Designing a minibinder for a CCDC81-like HU domain protein

The target was a CCDC81-like prokaryotic HU domain-containing protein from Bacteroidota, and the sequence used may represent just one domain of it. Its binding site ran across helices and their connecting loops to a β-strand, presenting hydrophobic side chains interspersed with charged ones.

Target sequence: MKELLNKVSEKIGDTRDAVMDSLEHAFSIEKLTEKFSSMTDSAREKSANFTSDIISLSPIIEEIGFKTKGITLAIGLPPSATFHFEKFKDIAAERREEILAQHKDNAMLGIIVKTLVAADDYQKKIKLGNFKFECIEVCIGLGPGVNVQLVPKEA

Starting binder, 77 residues: LSPKEFIEALENFVLEQAKKVKFKDVEQINLEVYKDENGNDVLSLVYKARAPFGFDVTIVLDVAEDGDEILSYPFHH

Here is the predicted structure of the unmutated complex.
């Protein structure tokens, strides 16, 4: 047991040492340090606030019928997030609009929901025989636009 | 200024951000340098965590010299 744990610790250390060598030779550490150190407390707070806002959308989107399977969060400046959604129920369009009206000052929620509904409608219109979609990926950043990907179910 | 100190500063930044958002079970699962599709070197730190509301999160911090900002890589597939 001790020998195995030491061996795992050495391998992690070797990987870290290899990364440090690469960092020393492939990068200007001085330039990266200056960029990182110039990140203000305000900028760090904005990144954290974006993350919190993104995470808080999940329960609301679930009420609309799309379950969050997971999130890949890219932190930094600018931050971005990729949701992995799965449709699990249909709701009436009237109920969906009611929920959106309750959160009318959240433009990102509106964009995500519109995108999910469009992706779901497209999915329903495609008759692909054996081809089925496992999830809907929605990619969100501070830049304009939202990227959508229908992930096929493995055959 | 040293490579070690820089990596530790990035690791502390990730943990600080995760704490502010109240993530739980934060664990580093990868640390690497790779080449992006344009041939640029990217330092990548990857963590897993559990978000409020009980779903899984993968946290990525990618750092490159290009531009004025820290870049996110998983977003550009």
């Amino acid at each position: 047991m001790k020998e195995l744990l030491n061996k795992v610790s050495e391998k992690i250390g070797d990987t870290r040492d290899a990364v440090m060598d690469s960092l020393e030779h492939a990068f200007s550490i001085e330039k990266l340090t200056e960029k990182f150190s110039s990140m203000t407390d305000s900028a760090r707070e904005k990144s954290a606030n974006f993350t919190s806002d993104i995470i808080s959308l999940s329960p609301i989107i679930e009420e609309i019928g799309f379950k969050t399977k997971g999130i890949t969060l890219a932190i930094g400046l600018p931050p971005s997030a990729t949701f992995h959604f799965e449709k699990f129920k249909d709701i009436a369009a009237e109920r969906r609009e009611e929920i959106l009206a309750q959160h009318k000052d959240n433009a990102m929620l509106g964009i995500i929901v519109k995108t999910l509904v469009a992706a779901d409608d497209y999915q329903k219109k495609i008759k692909l025989g054996n081809f089925k979609f496992e999830c809907i990926e929605v990619c969100i950043g501070l830049g304009p636009g939202v990227n959508v990907q229908l992930v096929p179910k493995e055959a | 200024l040293s490579p070690k100190e820089f990596i530790e500063a990035l690791e502390n930044f990730v943990l600080e951000q995760a704490k502010k958002v109240k993530f739980k079970d934060v664990e580093q699962i990868n640390l690497e340098v790779y080449k992006d599709e344009n041939g640029n070197d990217v330092l990548s730190l990857v963590y897993k965590a559990r978000a409020p509301f009980g779903f899984d999160v993968t946290i990525v911090l990618d750092v490159a010299e290009d531009g004025d900002e820290i870049l996110s890589y998983p977003f550009h597939h």

All structures were computed, as was every judgment that an edit strengthened, weakened or preserved binding; nothing was measured. Each round edited the current lead, the best design up to that point.

1. A9K placed a lysine in the binder's helix, where alanine had only grazed target F36. With this edit, the binder ended up with about the same predicted binding as before. The lysine rested against F36, presumably through its aliphatic stem, but the added contact brought no clear benefit. The starting design remained the current lead.

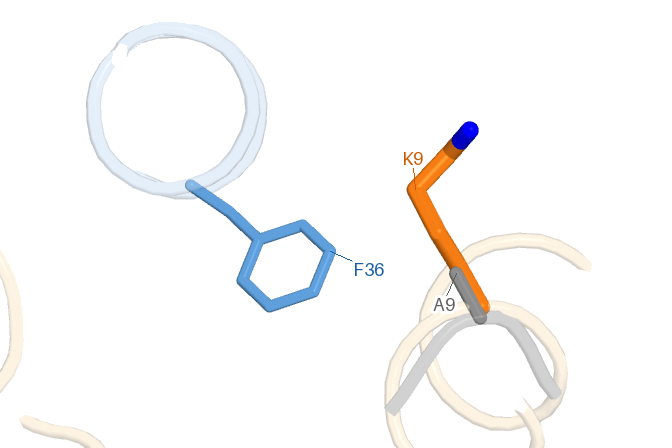
Binder edit A9K beside target F36, with the old side chain in gray, the new one in orange and the target in blue. The close-ups each come from a single predicted structure, whose polar contacts are dashed; the text follows the consensus of the predictions, so the two can differ.

2. D56S removed a charge from the binder's third strand, at a residue whose backbone hydrogen-bonded to that of target I71. For predicted binding, the edit was inconsequential, and it was not kept. Serine made the same bond, which suggested that the main chain did the work here and the carboxylate was dispensable.

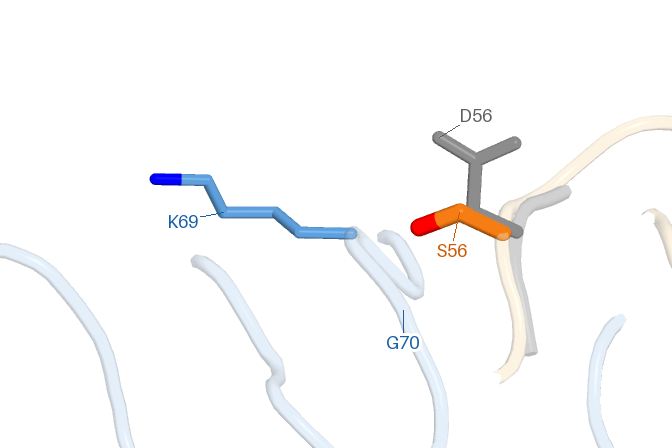
Binder edit D56S with target K69 and G70.

3. V14F enlarged a binder helix residue that lay against target I75. Introducing it sharply decreased the predicted affinity, so valine stayed. The complex could not be modelled reliably, leaving no new contacts to inspect. One possibility was that the ring did not fit a space suited to valine.

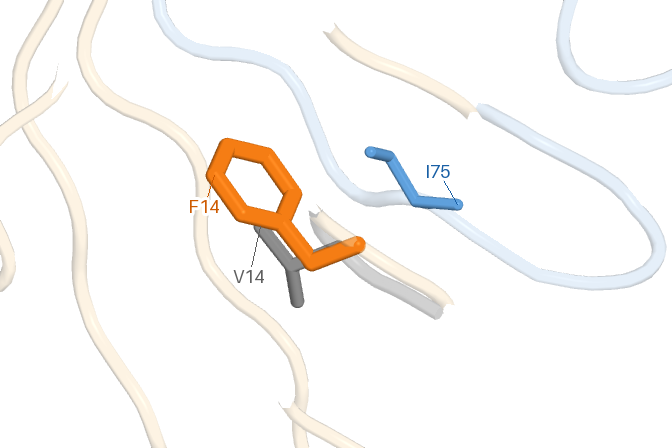
Binder edit V14F with target I75.

4. S72N put an amide in the binder's fourth strand, where serine had contacted target A74. For this variant, binding probably persisted unchanged, according to the prediction. Asparagine only brushed target L77, and binder I70 lost its backbone hydrogen bond to that residue. Neither that bond nor the A74 contact seemed to count for much, and the current lead stood.

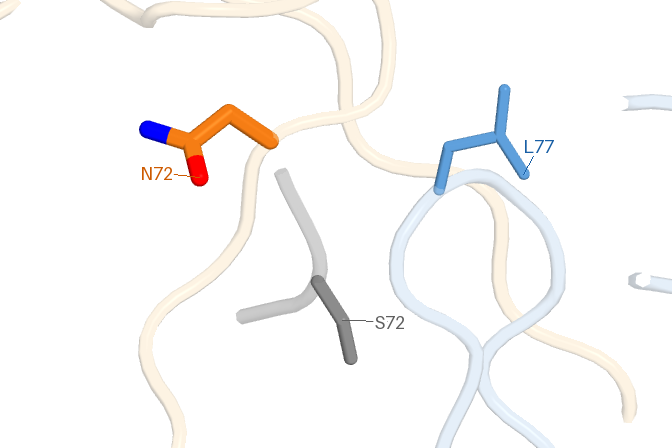
Binder edit S72N near target L77, with the old binder superposed on the new pose.

5. P3N replaced the proline near the start of the binder's helix, which had touched target M20, L23 and E24. Predicted binding after the edit was reduced, and proline was retained. Asparagine hydrogen-bonded to the target's M20 backbone and met L23 and I29, but no longer touched E24. Farther away, binder E69 and I70 lost their contacts with target P78 and L77. The new hydrogen bond apparently did not repay these losses.

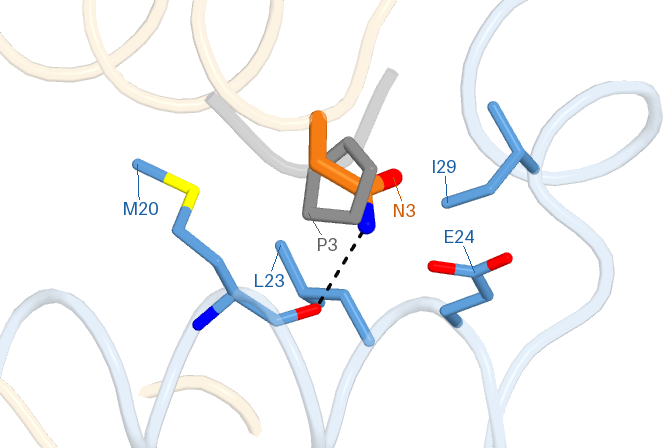
Binder edit P3N among target M20, L23, E24 and I29.

6. T58I altered a residue in the binder's third strand that paired with the backbone of target I71 and L73 and leaned on T72. The binder came out binding about as well as before in the prediction, and the edit was set aside. Isoleucine preserved all of those contacts. Both residues are β-branched and suit a strand, which probably made the hydroxyl easy to give up.

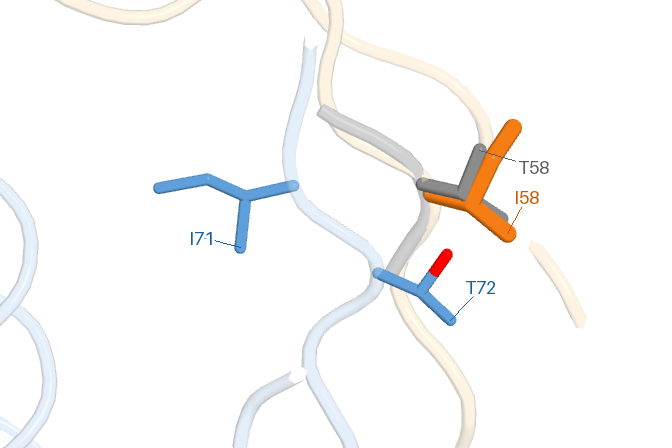
Binder edit T58I with target I71 and T72.

7. E11W exchanged a binder helix glutamate, salt-bridged to target R16, for a large aromatic residue. For binding to the target, this was predicted to be harmful, and glutamate stayed. Tryptophan found no stable partner, while binder P3 and K4 both lost touch with target M20. The likeliest explanation was that a useful charge pair had gone, with no packing by the ring to replace it.

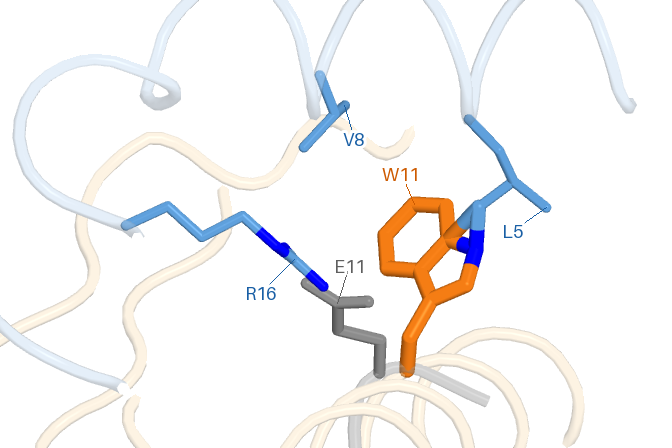
Binder edit E11W with target L5, V8 and R16.

8. P3Y returned to the binder proline that sat against target M20, L23 and E24. Introducing tyrosine left the computed affinity essentially unchanged. It contacted target L23, E24 and I29 and hydrogen-bonded to the backbone of F27 and I29. Those gains may have been offset elsewhere, since binder K4, F6 and V33 parted from target M20, T33 and F27, respectively. The edit was not adopted.

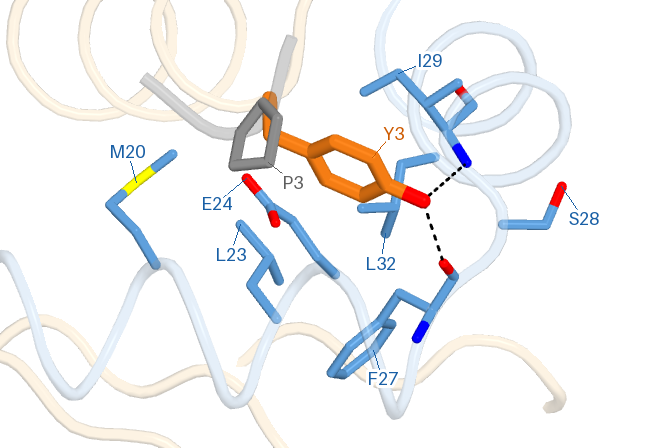
Binder edit P3Y with target M20, L23, E24, F27, S28, I29 and L32.

9. V21A trimmed a binder helix residue that touched target A48 and T51. For the V21A variant, predicted binding improved, and it became the current lead. Alanine kept the T51 contact and gave up A48, while binder P52 now reached target I55. The smaller side chain may have let the binder settle more comfortably against this target helix.

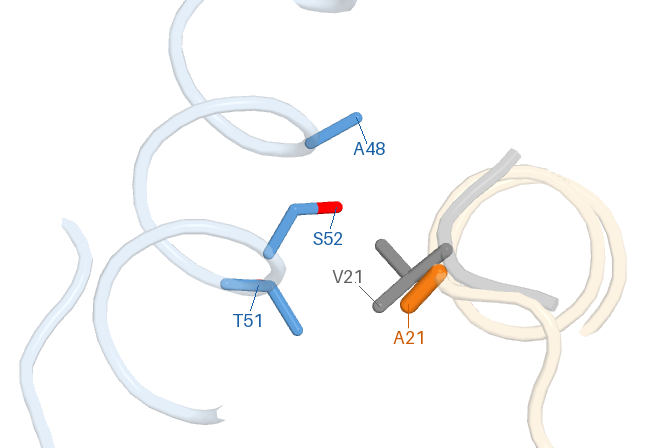
Binder edit V21A with target A48, T51 and S52.

10. D41N, made on the V21A design, neutralized a residue in the binder's second strand that lay against target A26 and F27. Modelled binding after the edit was much the same, so aspartate remained. Asparagine stayed on F27 and hydrogen-bonded to the A26 backbone, while binder E65 lost its packing against target S28 and L32. It looked like an even trade.

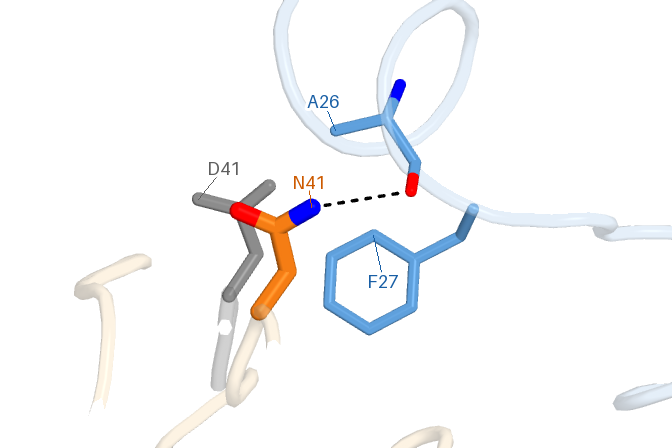
Binder edit D41N with target A26 and F27.

11. S72E added a negative charge to the binder's fourth strand, at a serine that had no persistent target contact in the current lead. The binder ended up with weaker predicted binding, and the edit was dropped. Glutamate made no persistent contact either, and nothing was gained or lost elsewhere, so the contacts did not explain the result.

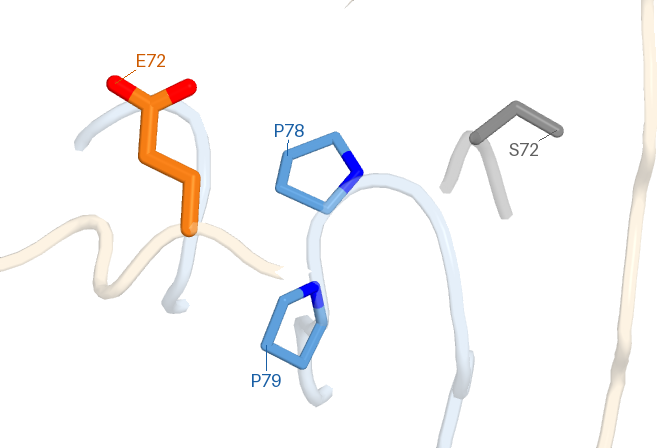
Binder edit S72E near target P78 and P79, with the old binder superposed on the new pose.

12. F55G removed a ring from the binder's third strand that had nestled among target I55, S58, T68 and I71. For predicted binding, the edit was very harmful, and it was rejected. Glycine held none of those contacts, and binder P52 also came away from target I55. The loss of hydrophobic packing was the probable cause, perhaps compounded by glycine's flexibility in a strand.

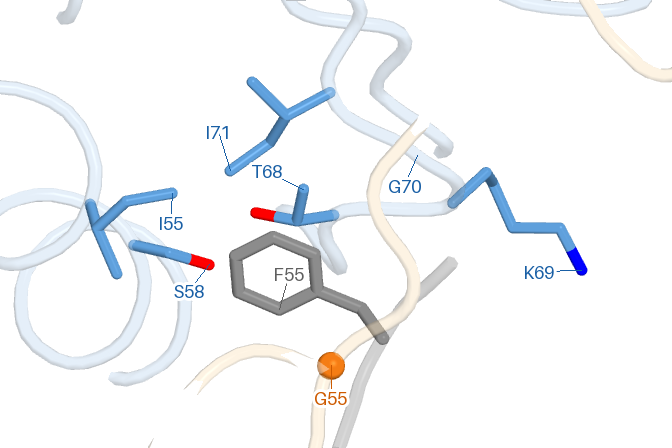
Binder edit F55G with target I55, S58, T68, K69, G70 and I71.

13. L61P placed a proline in the binder's third strand, where leucine had rested on target I75. Introducing it decreased the expected affinity, and leucine was kept. Proline made only glancing contact with I75, and binder E65 lost its hydrogen bond to the backbone of target S28. Besides offering less reach, proline lacks a backbone NH and may have distorted the strand.

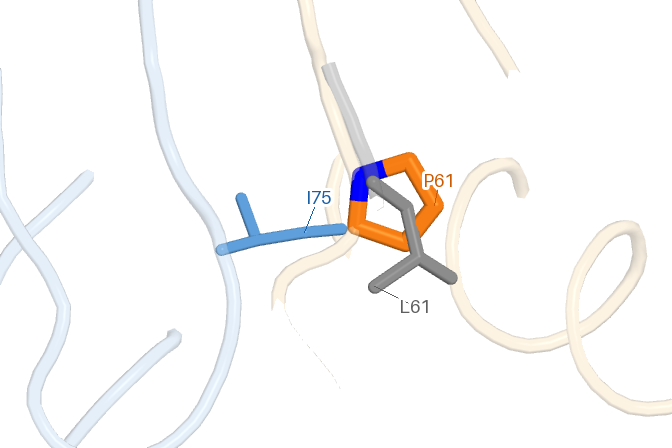
Binder edit L61P with target I75.

14. P3K tried a positive charge at the binder proline next to target M20, L23 and E24. For this variant, binding was predicted to hold steady, and the current lead was unchanged. Lysine formed a salt bridge with target E24 and lay along L23, E24 and I29, although binder L43 and P52 lost contacts. Proline, tyrosine and lysine all touched E24 and offered more nonpolar surface than asparagine, which might explain why only asparagine fell behind.

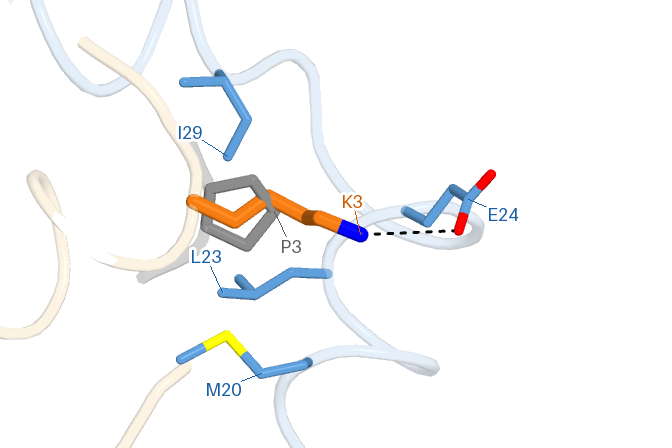
Binder edit P3K among target M20, L23, E24 and I29.

15. I59N substituted a polar residue for an isoleucine in the binder's third strand that contacted target I75. Computed binding after the edit was greatly reduced, and isoleucine stayed. Asparagine still touched I75, so the contacts alone did not account for the drop. Plausibly, burying an amide against a hydrocarbon side chain cost it its bonds to water and supplied none in return.

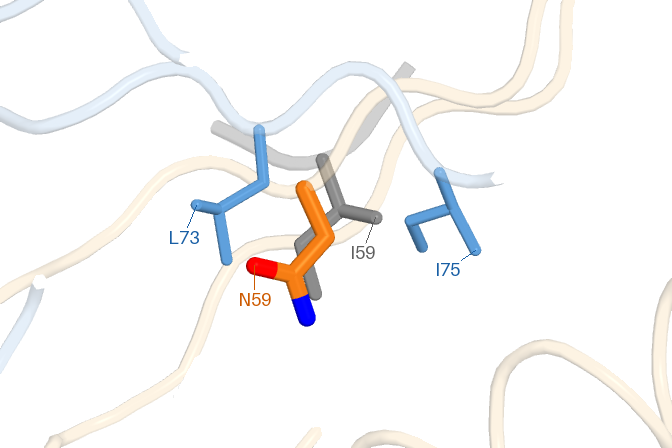
Binder edit I59N with target L73 and I75.

16. E69P placed a proline in the loop before the binder's fourth strand, where glutamate had only skimmed target K35. The binder ended up with better predicted binding, and this design, carrying V21A and E69P, became the current lead. Proline fitted against target K35, M39 and I75 and made a backbone hydrogen bond with I75. The pose also shifted, so that the binder's fourth strand paired with the target strand in place of its third. Binder E65 gained a backbone hydrogen bond to target K35 and binder D68 met target I75 and G76, whereas binder V14 left I75 and binder E16 lost its salt bridge to target R44. Proline may have favored this arrangement by stiffening the loop and covering a hydrophobic patch.

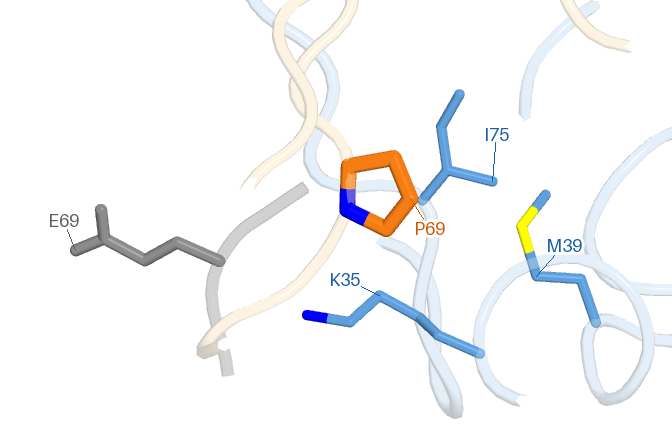
Binder edit E69P with target K35, M39 and I75, the old binder superposed on the new pose.

17. Y73L replaced a tyrosine in the binder's fourth strand that lay against target T51 and I71 and paired with the I71 backbone. Introducing leucine severely decreased the predicted affinity, and the edit was discarded. Leucine had no lasting target contact, and the pose moved again. Binder D68 left target I75 and G76, while earlier interactions returned, including the salt bridge from binder E16 to target R44. The tyrosine therefore seemed to help anchor the current lead's arrangement.

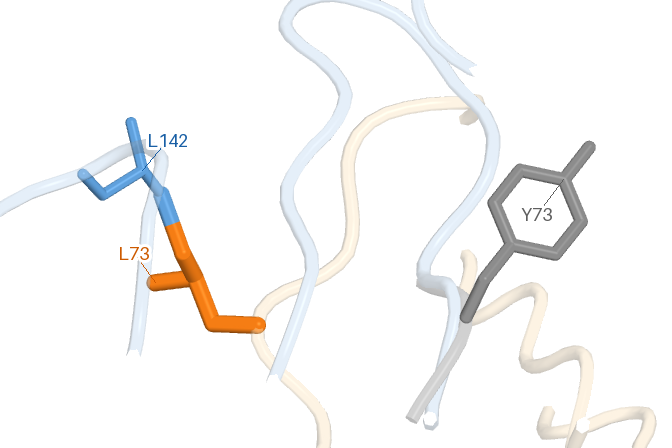
Binder edit Y73L with target L142, the old binder superposed on the new pose.

18. F75I changed a residue farther along the same binder strand, which covered target T68, K69, G70 and I71 and paired with the K69 backbone. For predicted binding, the edit made little difference, and it was not carried forward. Isoleucine kept the backbone bond and most of the packing, exchanging target I71 for I55. An aliphatic side chain apparently served about as well as a ring here.

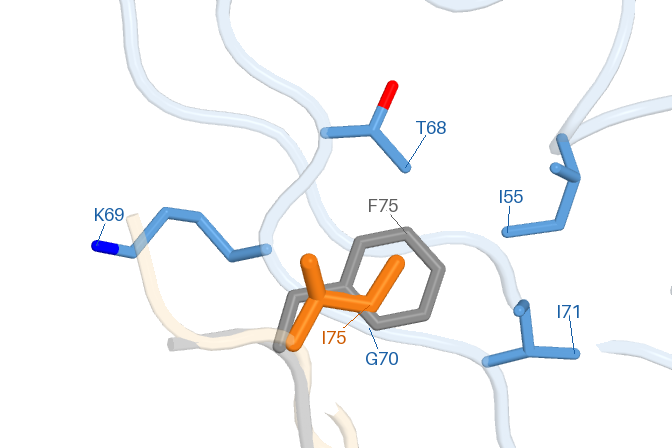
Binder edit F75I with target I55, T68, K69, G70 and I71.

The best design overall carried V21A and E69P. It was predicted to bind far better than the starting binder, and its interface was modelled with confidence.

Final sequence: LSPKEFIEALENFVLEQAKKAKFKDVEQINLEVYKDENGNDVLSLVYKARAPFGFDVTIVLDVAEDGDPILSYPFHH

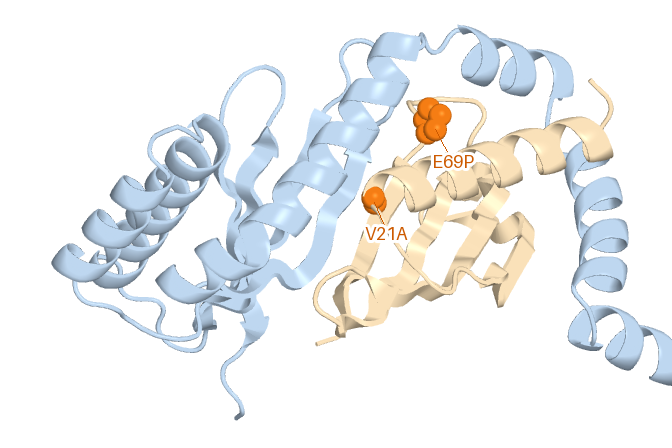
The whole final complex, with the target in pale blue, the binder in pale orange and the side chains changed by V21A and E69P as orange spheres.

The predictions favored a binder that covered the target's helices with hydrophobic side chains and matched the nearby charges. In the final model, binder F6, I7, L10 and F13 covered a surface that included target L23, L32, F36 and M39, while binder V33 and L43 met target F27. Binder E11 and K20 formed salt bridges with target R16 and E45. Of these binder positions only 11 was edited, and it preferred glutamate to tryptophan. Elsewhere on the helix, smaller residues did better, with alanine favored over valine at 21 and valine over phenylalanine at 14. Position 3 accepted proline, tyrosine or lysine.

Along the target's strand, the predictions favored backbone pairing supported by nonpolar packing. This meant binder P69 against target M39 and I75, binder L71 paired with target L73, tyrosine rather than leucine at binder position 73, and a hydrophobe such as phenylalanine or isoleucine at 75. In the earlier pose, they also disfavored removing the binder's F55 ring, making I59 polar, putting proline at 61, asparagine at 3 or glutamate at 72. An extra hydrogen bond or salt bridge was not enough to improve predicted binding, and both gains came from compact nonpolar residues that appeared to improve how the binder sat on the target.